Interviewer: An arginine juts from a strand of our target, a lipocalin-like domain-containing protein from Algoriphagus, and meets both a glutamate and a tyrosine of a helical, 79-residue minibinder.

The target sequence is: MKTVLLTFLFFLCYTLTFGQKLLGNWEWIENTEERSFRVTLFQDQDKSSSKSLIKGIHCGEYYNRGRVDCASTTSMILKPGELPNSWTGSINSNFSGETSKIRVTYIPDKDQLSWEIINPSGQFYFPHDAILKRENSL

The starting binder is: MQELIDKAYEKVKKEFLEEVEKIKEEGYDSVKVELAFLEVFDKHKEKAVEPIKDKIKRNEAINIIQAEVYRRLKKLLSQ

Folding the sequences together gives this model.
Amino acid sequence: MKTVLLTFLFFLCYTLTFGQKLLGNWEWIENTEERSFRVTLFQDQDKSSSKSLIKGIHCGEYYNRGRVDCASTTSMILKPGELPNSWTGSINSNFSGETSKIRVTYIPDKDQLSWEIINPSGQFYFPHDAILKRENSL
Amino acid sequence: MQELIDKAYEKVKKEFLEEVEKIKEEGYDSVKVELAFLEVFDKHKEKAVEPIKDKIKRNEAINIIQAEVYRRLKKLLSQ
């Protein structure tokens, strides 16, 4: 009884901790002058909502900045996925206006994110797969 | 295009730096700084691309100007 309760409480704490770890400014570890990608993940300060939603804003630049796909307002919504370190949701391309399905996985031992597009839609200029690291801020 | 970027940069820079000072007084938060940039840019984006009439070209220009203005501000703050 107590062992099962403690395991359940640990799991709950574990999932809440990973949600907080997603928040921040992230950039592609393979950024170059030719191509780059960054995201800012955050939660609304309004605590009246009980949902565990993470919002995001992205900016992708391809072909030496010849193609730019950057949002000025919320472009991403993430919900907890099947695993505690996994989040799924959507990204709206500011280039095509199309919405793709995404998965973001927190990698605890490196403090990194695994980014993947699991259902691409339309033309966009951000990676299908990426490892993201914390970005130096403004 | 460079003229549009320069003009937008000067307008966004002034207001953005004021917001950064407020954020510093409350306790520096890099996410808040990022969101402040986007909020300030959003206010100015339509005027920045006013000369561009084609909807598709205007949207592309907004993206380019946003990225370039952000890059200049990041460089400014790192000095």
């Amino acid at each position: 009884m107590k062992t099962v309760l403690l395991t359940f409480l640990f799991f709950l704490c574990y999932t809440l901790t990973f949600g907080q770890k997603l928040l921040g400014n992230w950039e592609w570890i393979e950024n170059t002058e030719e191509r780059s990608f960054r995201v800012t993940l955050f939660q609304d300060q309004d605590k009246s909502s009980s949902k565990s939603l993470i919002k995001g804003i992205h900016c992708g630049e391809y072909y030496n900045r010849g193609r730019v796909d950057c949002a000025s307002t919320t472009s991403m919504i993430l919900k907890p996925g099947e695993l505690p370190n996994s989040w799924t949701g959507s990204i709206n391309s500011n280039f095509s206006g199309e919405t793709s399905k995404i998965r973001v996985t927190y990698i605890p031992d490196k403090d990194q994110l695994s980014w993947e597009i699991i259902n691409p839609s339309g033309q966009f200029y951000f990676p299908h797969d990426a490892i993201l690291k914390r970005e130096n801020s403004l | 295009m460079q003229e549009l970027i320069d003009k937008a940069y000067e307008k966004v820079k002034k207001e953005f730096l004021e917001e950064v000072e407020k954020i510093k007084e409350e306790g520096y938060d890099s996410v808040k700084v990022e969101l402040a940039f986007l909020e300030v840019f959003d206010k100015h984006k339509e005027k920045a691309v006013e000369p561009i009439k084609d909807k598709i070209k205007r949207n592309e220009a907004i993206n380019i100007i946003q990225a370039e203005v952000y890059r200049r501000l990041k460089k400014l703050l790192s000095q």

What surrounds that arginine?

Designer: Every structure and every shift in binding here is computed, with no measurement to confirm it. The arginine is the target's Arg38, near its Glu135. Binder helix 2 lies against target Thr40, Phe42 and Ile57, while helix 3 reaches target Glu61, Arg65 and Val68.

Interviewer: Take Lys45Gln with Tyr70Leu. Binder Lys45 grazes target Ser72, while Tyr70, on helix 3, rests against target Arg38 and Leu138 and hydrogen-bonds to Glu135. What happens?

Designer: The pair is predicted to destabilize the complex greatly, and no reliable binding arrangement emerges. Leucine lacks tyrosine's ring and hydroxyl, which may matter, but the two replacements cannot be separated.

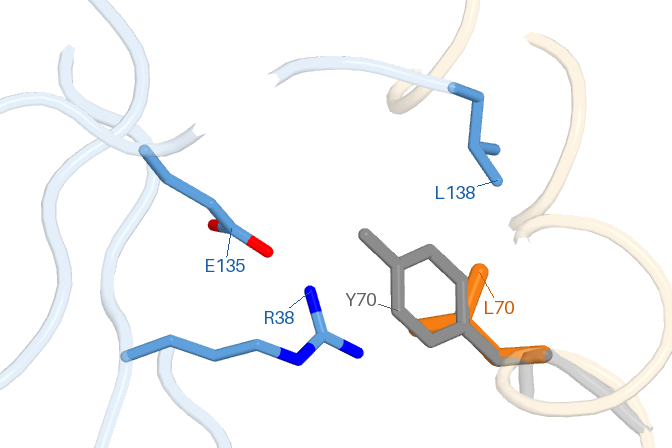
Tyr70Leu is overlaid on the starting pose, with the old side chain gray, the new one orange, and target Arg38, Glu135 and Leu138 blue. Dashes in these pictures mark polar contacts in a single prediction; the text follows the consensus of the predictions, so the two can differ.

Interviewer: What about Lys45Asp and Tyr70Gln, together with Tyr28Phe? Binder Tyr28, in a loop, hydrogen-bonds to target Ser137 and the Leu138 backbone.

Designer: That variant underperforms badly in silico and cannot be placed with confidence. Phenylalanine has no hydroxyl for those bonds, though any of the three changes could be responsible.

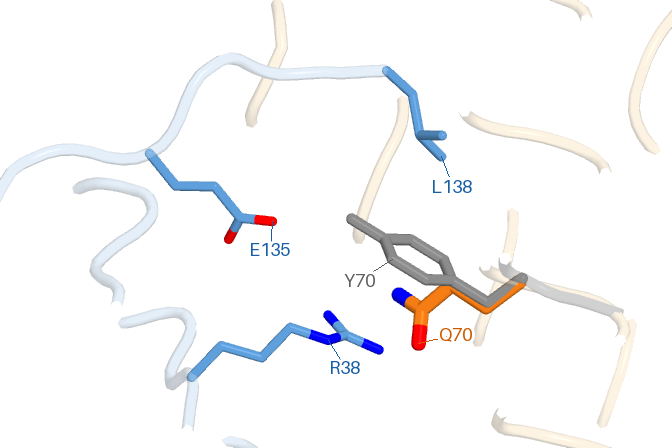
Tyr70Gln is overlaid on the starting pose beside target Arg38, Glu135 and Leu138.

Interviewer: On binder helix 1, Phe16 leans on target Leu138. How does Phe16Tyr fare?

Designer: The modelled interface improves greatly, making this the current lead. Tyr16 has no consistent target contact. Elsewhere, binder Leu35 gains contact with target Ile57, binder Ala67 meets target Val68, and binder Tyr70 hydrogen-bonds to target Arg38. The helices may settle differently, but the contacts don't explain how an added hydroxyl would cause that.

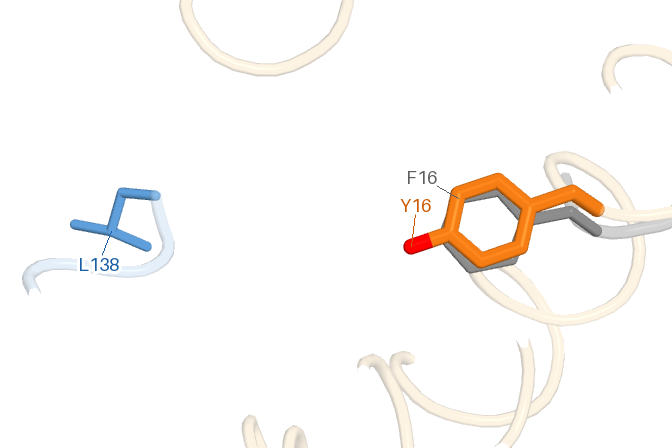
Phe16Tyr is shown with target Leu138.

Interviewer: So Ala67, on binder helix 3, now touches target Val68. What does Ala67Leu do?

Designer: It is strongly disfavored by the calculation. Leucine reaches target Glu61 and Arg65 as well as Val68, but binder Val31 loses target Phe42. A bulky, nonpolar group probably crowds this charged patch and shifts the binder. Touching more residues need not mean fitting better.

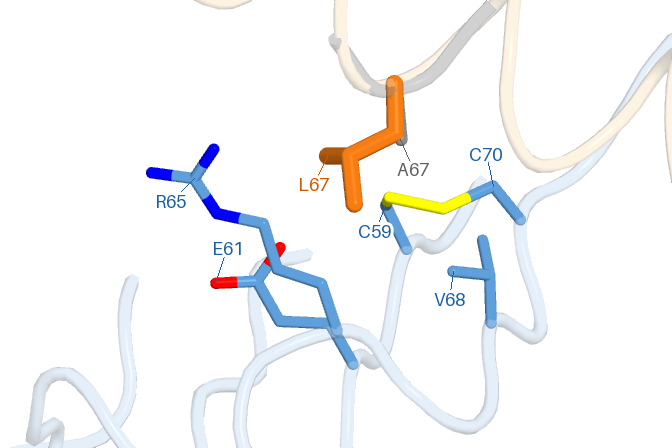
Ala67Leu is shown among target Cys59, Glu61, Arg65, Val68 and Cys70.

Interviewer: Consider Lys32Ser, Glu34Asp and Leu35His on binder helix 2. Lys32 has no regular partner, Glu34 forms a salt bridge with target Arg38, and Leu35 sits against target Phe42 and Ile57.

Designer: Together they are expected to hurt severely, and the binder's position becomes uncertain. Aspartate keeps the charge with less reach, and histidine brings polarity to a hydrophobic patch. Either could contribute.

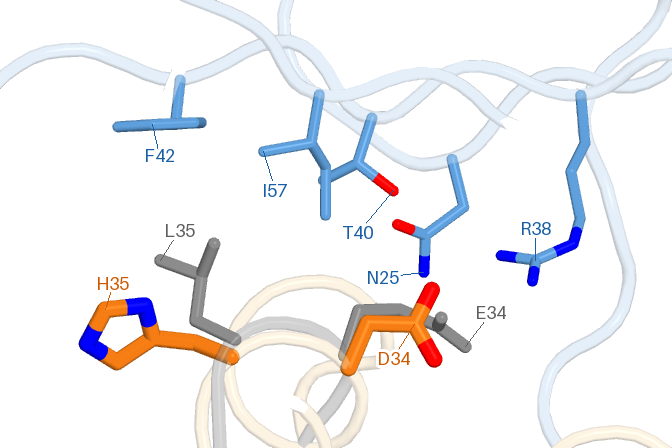
Glu34Asp and Leu35His are overlaid on the lead's pose near target Arg38, Thr40, Phe42 and Ile57.

Interviewer: Binder Glu68, on helix 3, pairs with target Arg65. What comes of Glu68Met alone?

Designer: The modelled interface deteriorates, though less drastically. Methionine only brushes Arg65. The salt bridges from binder Glu34 to target Arg38 and from binder Arg71 to target Glu61 also disappear, with Arg71 turning to target Glu33. In this setting, removing one charge seems to rearrange a wider network.

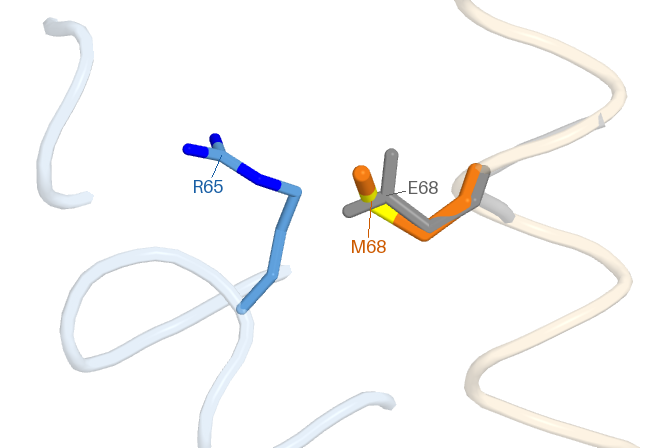
Glu68Met is shown beside target Arg65.

Interviewer: Suppose Tyr28Phe comes with Leu35Ile and Lys74Leu. In the current lead, Tyr28 hydrogen-bonds to target Ser137, Leu35 contacts target Phe42 and Ile57, and Lys74, on helix 3, bridges to target Glu135.

Designer: The calculation disfavors this heavily and finds no trustworthy placement. Two polar groups vanish while a hydrophobic side chain changes its branching, so there are several plausible causes.

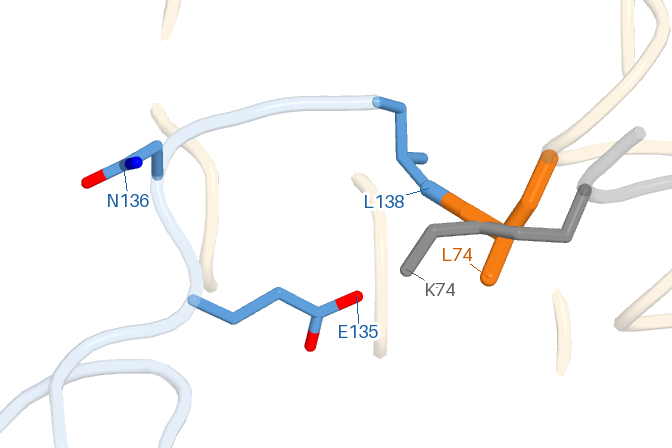
Lys74Leu is shown with target Glu135, Asn136 and Leu138.

Interviewer: And Leu38Ile with Tyr70Trp? The binder's Leu38, on helix 2, touches target Ile57, and its Tyr70 both lies against and hydrogen-bonds to target Arg38.

Designer: This variant underperforms the current lead by a wide margin in silico, with no dependable bound structure. Tryptophan may be too large, or isoleucine, which branches close to the backbone, may suit the helix less well.

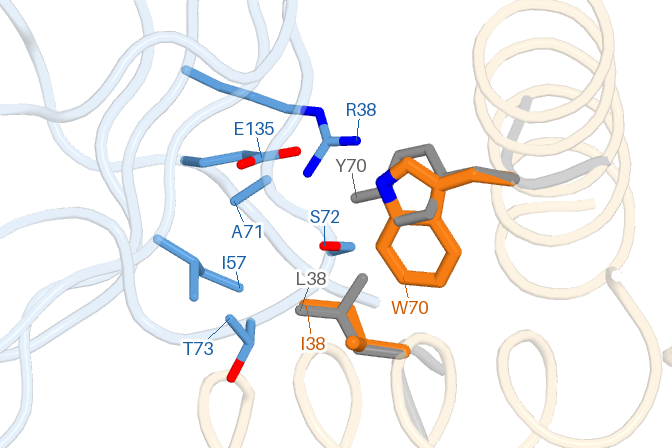
Leu38Ile and Tyr70Trp are overlaid on the lead's pose near target Arg38, Ile57, Ser72 and Glu135.

Interviewer: How about Leu35Phe, Glu68Lys and Arg71Gln? Binder Leu35 covers target Phe42 and Ile57, binder Glu68 pairs with target Arg65, and binder Arg71 lies along that same arginine while bridging to target Glu61.

Designer: They are predicted to destabilize the complex sharply, leaving its geometry unresolved. Lysine would put a positive charge near Arg65, glutamine cannot form a salt bridge, and phenylalanine needs extra room. Their individual shares are unknown.

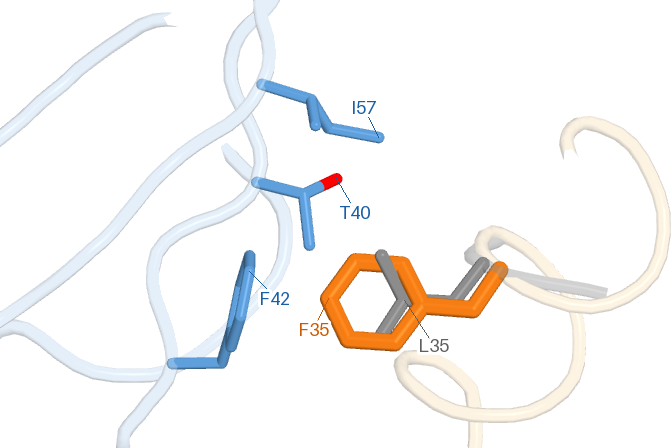
Leu35Phe is overlaid on the lead's pose beside target Thr40, Phe42 and Ile57.

Interviewer: Take Glu34Arg, Leu38Ile and Glu68Ile. The original binder residues meet target Arg38, Ile57 and Arg65, respectively.

Designer: That combination is expected to hurt a great deal, and it yields no convincing docked arrangement. A likely difficulty is that both target arginines lose their acidic partners, with Arg38 offered another arginine instead.

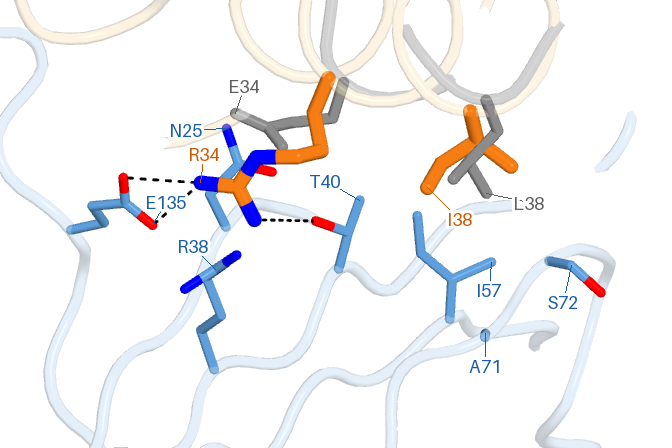
Glu34Arg and Leu38Ile are shown with target Arg38, Thr40, Ile57, Ser72 and Glu135.

Interviewer: Along binder helix 3, Ala67 touches target Val68, Lys74 pairs with target Glu135, and Leu77 skims target Leu138. What follows from Ala67Leu, Lys74His and Leu77Val?

Designer: The variant is strongly disfavored by the calculation, and its contacts cannot be read reliably. Ala67Leu is already costly alone and may suffice to explain this, so we learn little about the other two.

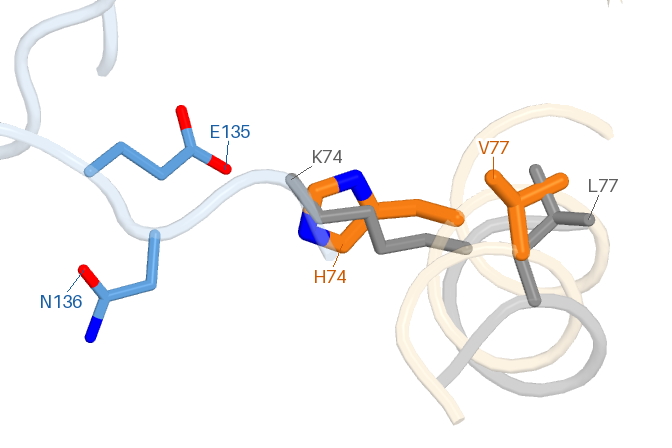
Lys74His and Leu77Val are overlaid on the lead's pose near target Glu135 and Asn136.

Interviewer: What of Gln66His, Glu68Asp and Tyr70Leu, on the same helix? Binder Gln66 hydrogen-bonds to the backbone of target Ala71, while the other two engage target Arg65 and Arg38.

Designer: Here the modelled interface deteriorates markedly. Asp68 keeps the salt bridge, but His66 merely rests on target Cys70 and Leu70 on target Arg38, without the former hydrogen bonds. Binder Leu35 loses target Ile57, and binder Lys74 approaches the like-charged target Arg38. The missing hydrogen bonds may be part of the cost.

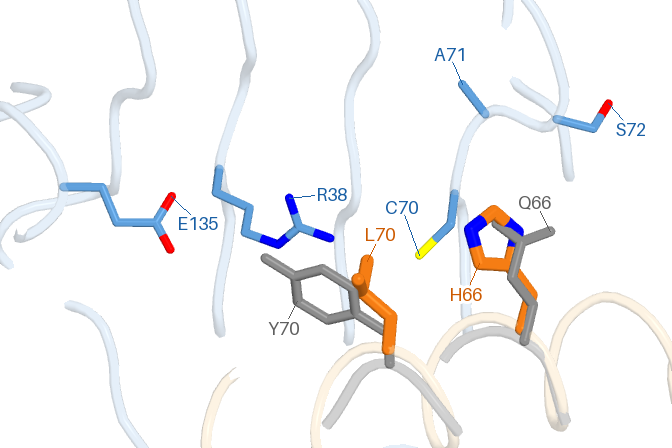
Gln66His and Tyr70Leu are shown with target Arg38, Cys70, Ala71, Ser72 and Glu135.

Interviewer: Consider Lys11Leu with Tyr70Arg. Binder Lys11, on helix 1, makes no lasting target contact, and Tyr70 still lies against target Arg38 with its hydrogen bond.

Designer: This pair is predicted to stabilize the complex, and both replacements join Phe16Tyr in the current lead. Binder Arg70 lies alongside target Arg38 despite their like charges and forms a salt bridge with target Glu135. Binder Glu34 gains contact with target Thr40, while binder Leu38 and Asp42 pick up target Ser72. The neighbouring acids plausibly offset the repulsion between arginines, although Leu11 could also contribute indirectly.

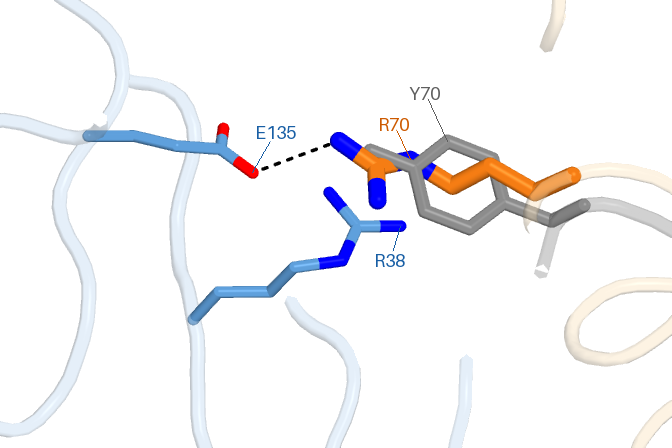
Tyr70Arg is shown with target Arg38 and Glu135.

Interviewer: How do Leu38Ala, Gln66Asn and Glu68Met fare? Binder Leu38 touches target Ile57 and Ser72, binder Gln66 touches that serine and bonds to the target's Ala71 backbone, and binder Glu68 pairs with target Arg65.

Designer: The variant far outperforms in silico and becomes the current lead. Ala38 keeps only the Ser72 contact, Asn66 hydrogen-bonds to the backbone of target Cys70 and Ala71, and Met68 hardly reaches Arg65. Binder Asp42 gains target Thr73 and binder Asn59 bonds to the backbone of target Phe95, though binder Glu34 nears the like-charged target Glu135.

Shorter side chains may let the helices sit closer to the target. Since Glu68Met alone is disfavored in an earlier lead, its cost is perhaps outweighed or altered here.

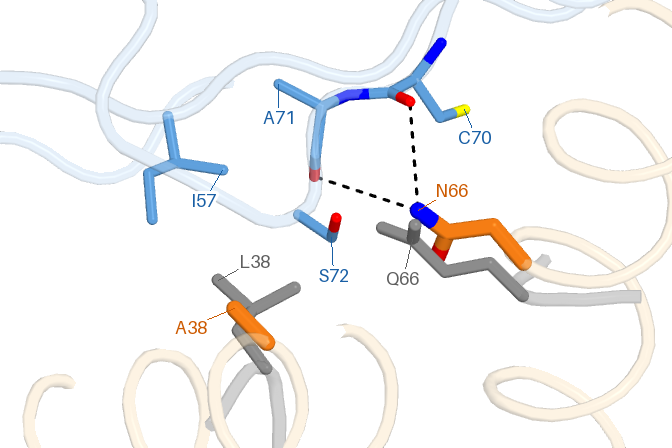
Gln66Asn and Leu38Ala are shown with target Ile57, Cys70, Ala71 and Ser72.

Interviewer: Binder Arg70 still flanks target Arg38 and pairs with target Glu135. What does Arg70Glu do?

Designer: It is expected to hurt greatly, and the binder has no credible placement. Glutamate might seem a natural partner for Arg38, but it would probably add negative charge where target Glu135 and binder Glu34 are already close.

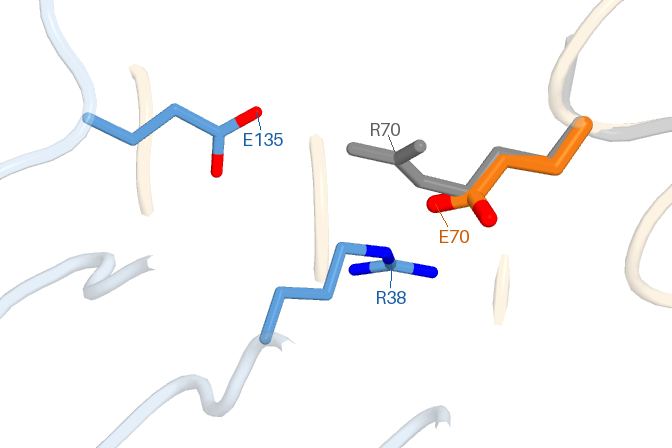
Arg70Glu is overlaid on the lead's pose beside target Arg38 and Glu135.

Interviewer: And Arg70Gln, starting from those same contacts?

Designer: Predicted binding is essentially unchanged, so the current lead keeps arginine. Gln70 hydrogen-bonds to target Arg38, which loses its bridge to binder Glu34. Binder Lys74 takes over the pairing with target Glu135, touches target Leu138 and comes near Arg38. That apparent compensation suggests position 70 can do without a positive charge.

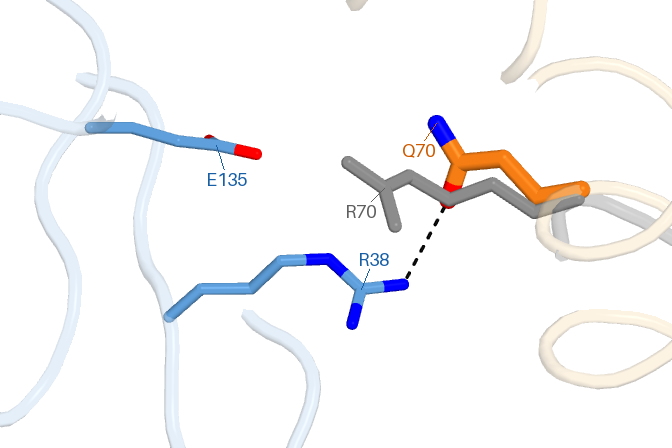
Arg70Gln is shown with target Arg38 and Glu135.

Interviewer: Which design comes out best overall?

Designer: The one carrying Lys11Leu, Phe16Tyr, Leu38Ala, Gln66Asn, Glu68Met and Tyr70Arg. It far outperforms the start in silico, and its interface is predicted with confidence.

Its sequence is: MQELIDKAYELVKKEYLEEVEKIKEEGYDSVKVELAFAEVFDKHKEKAVEPIKDKIKRNEAINIINAMVRRRLKKLLSQ

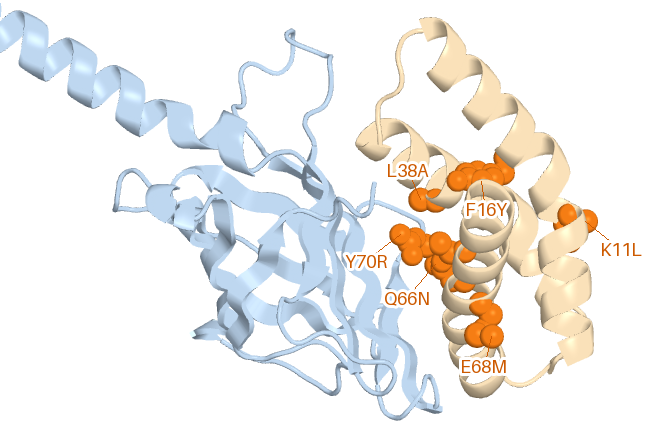
The whole final complex is shown with the target pale blue, the binder pale orange, and side chains that differ from the start as orange spheres.

Interviewer: What does this target want from a binder?

Designer: The predictions favor two closely fitting helices. On binder helix 2, that means glutamate at 34 for target Arg38 and leucine at 35 for target Phe42, though neither is varied alone. Binder Ser30 hydrogen-bonds to target Asn25, and binder Asp42 and Lys45 to target Ser72. On helix 3, asparagines at 59, 63 and 66 bond to the target's backbone, while Glu60 and Arg71 pair with target Arg67 and Glu61.

They also favor tyrosine at binder position 16, alanine at 67, and arginine or glutamine at 70. Alanine at 38 and asparagine at 66 are supported as a package with Met68. They disfavor leucine's bulk at 67, glutamate's charge at 70, and replacing the acid at 68 with methionine without the accompanying changes.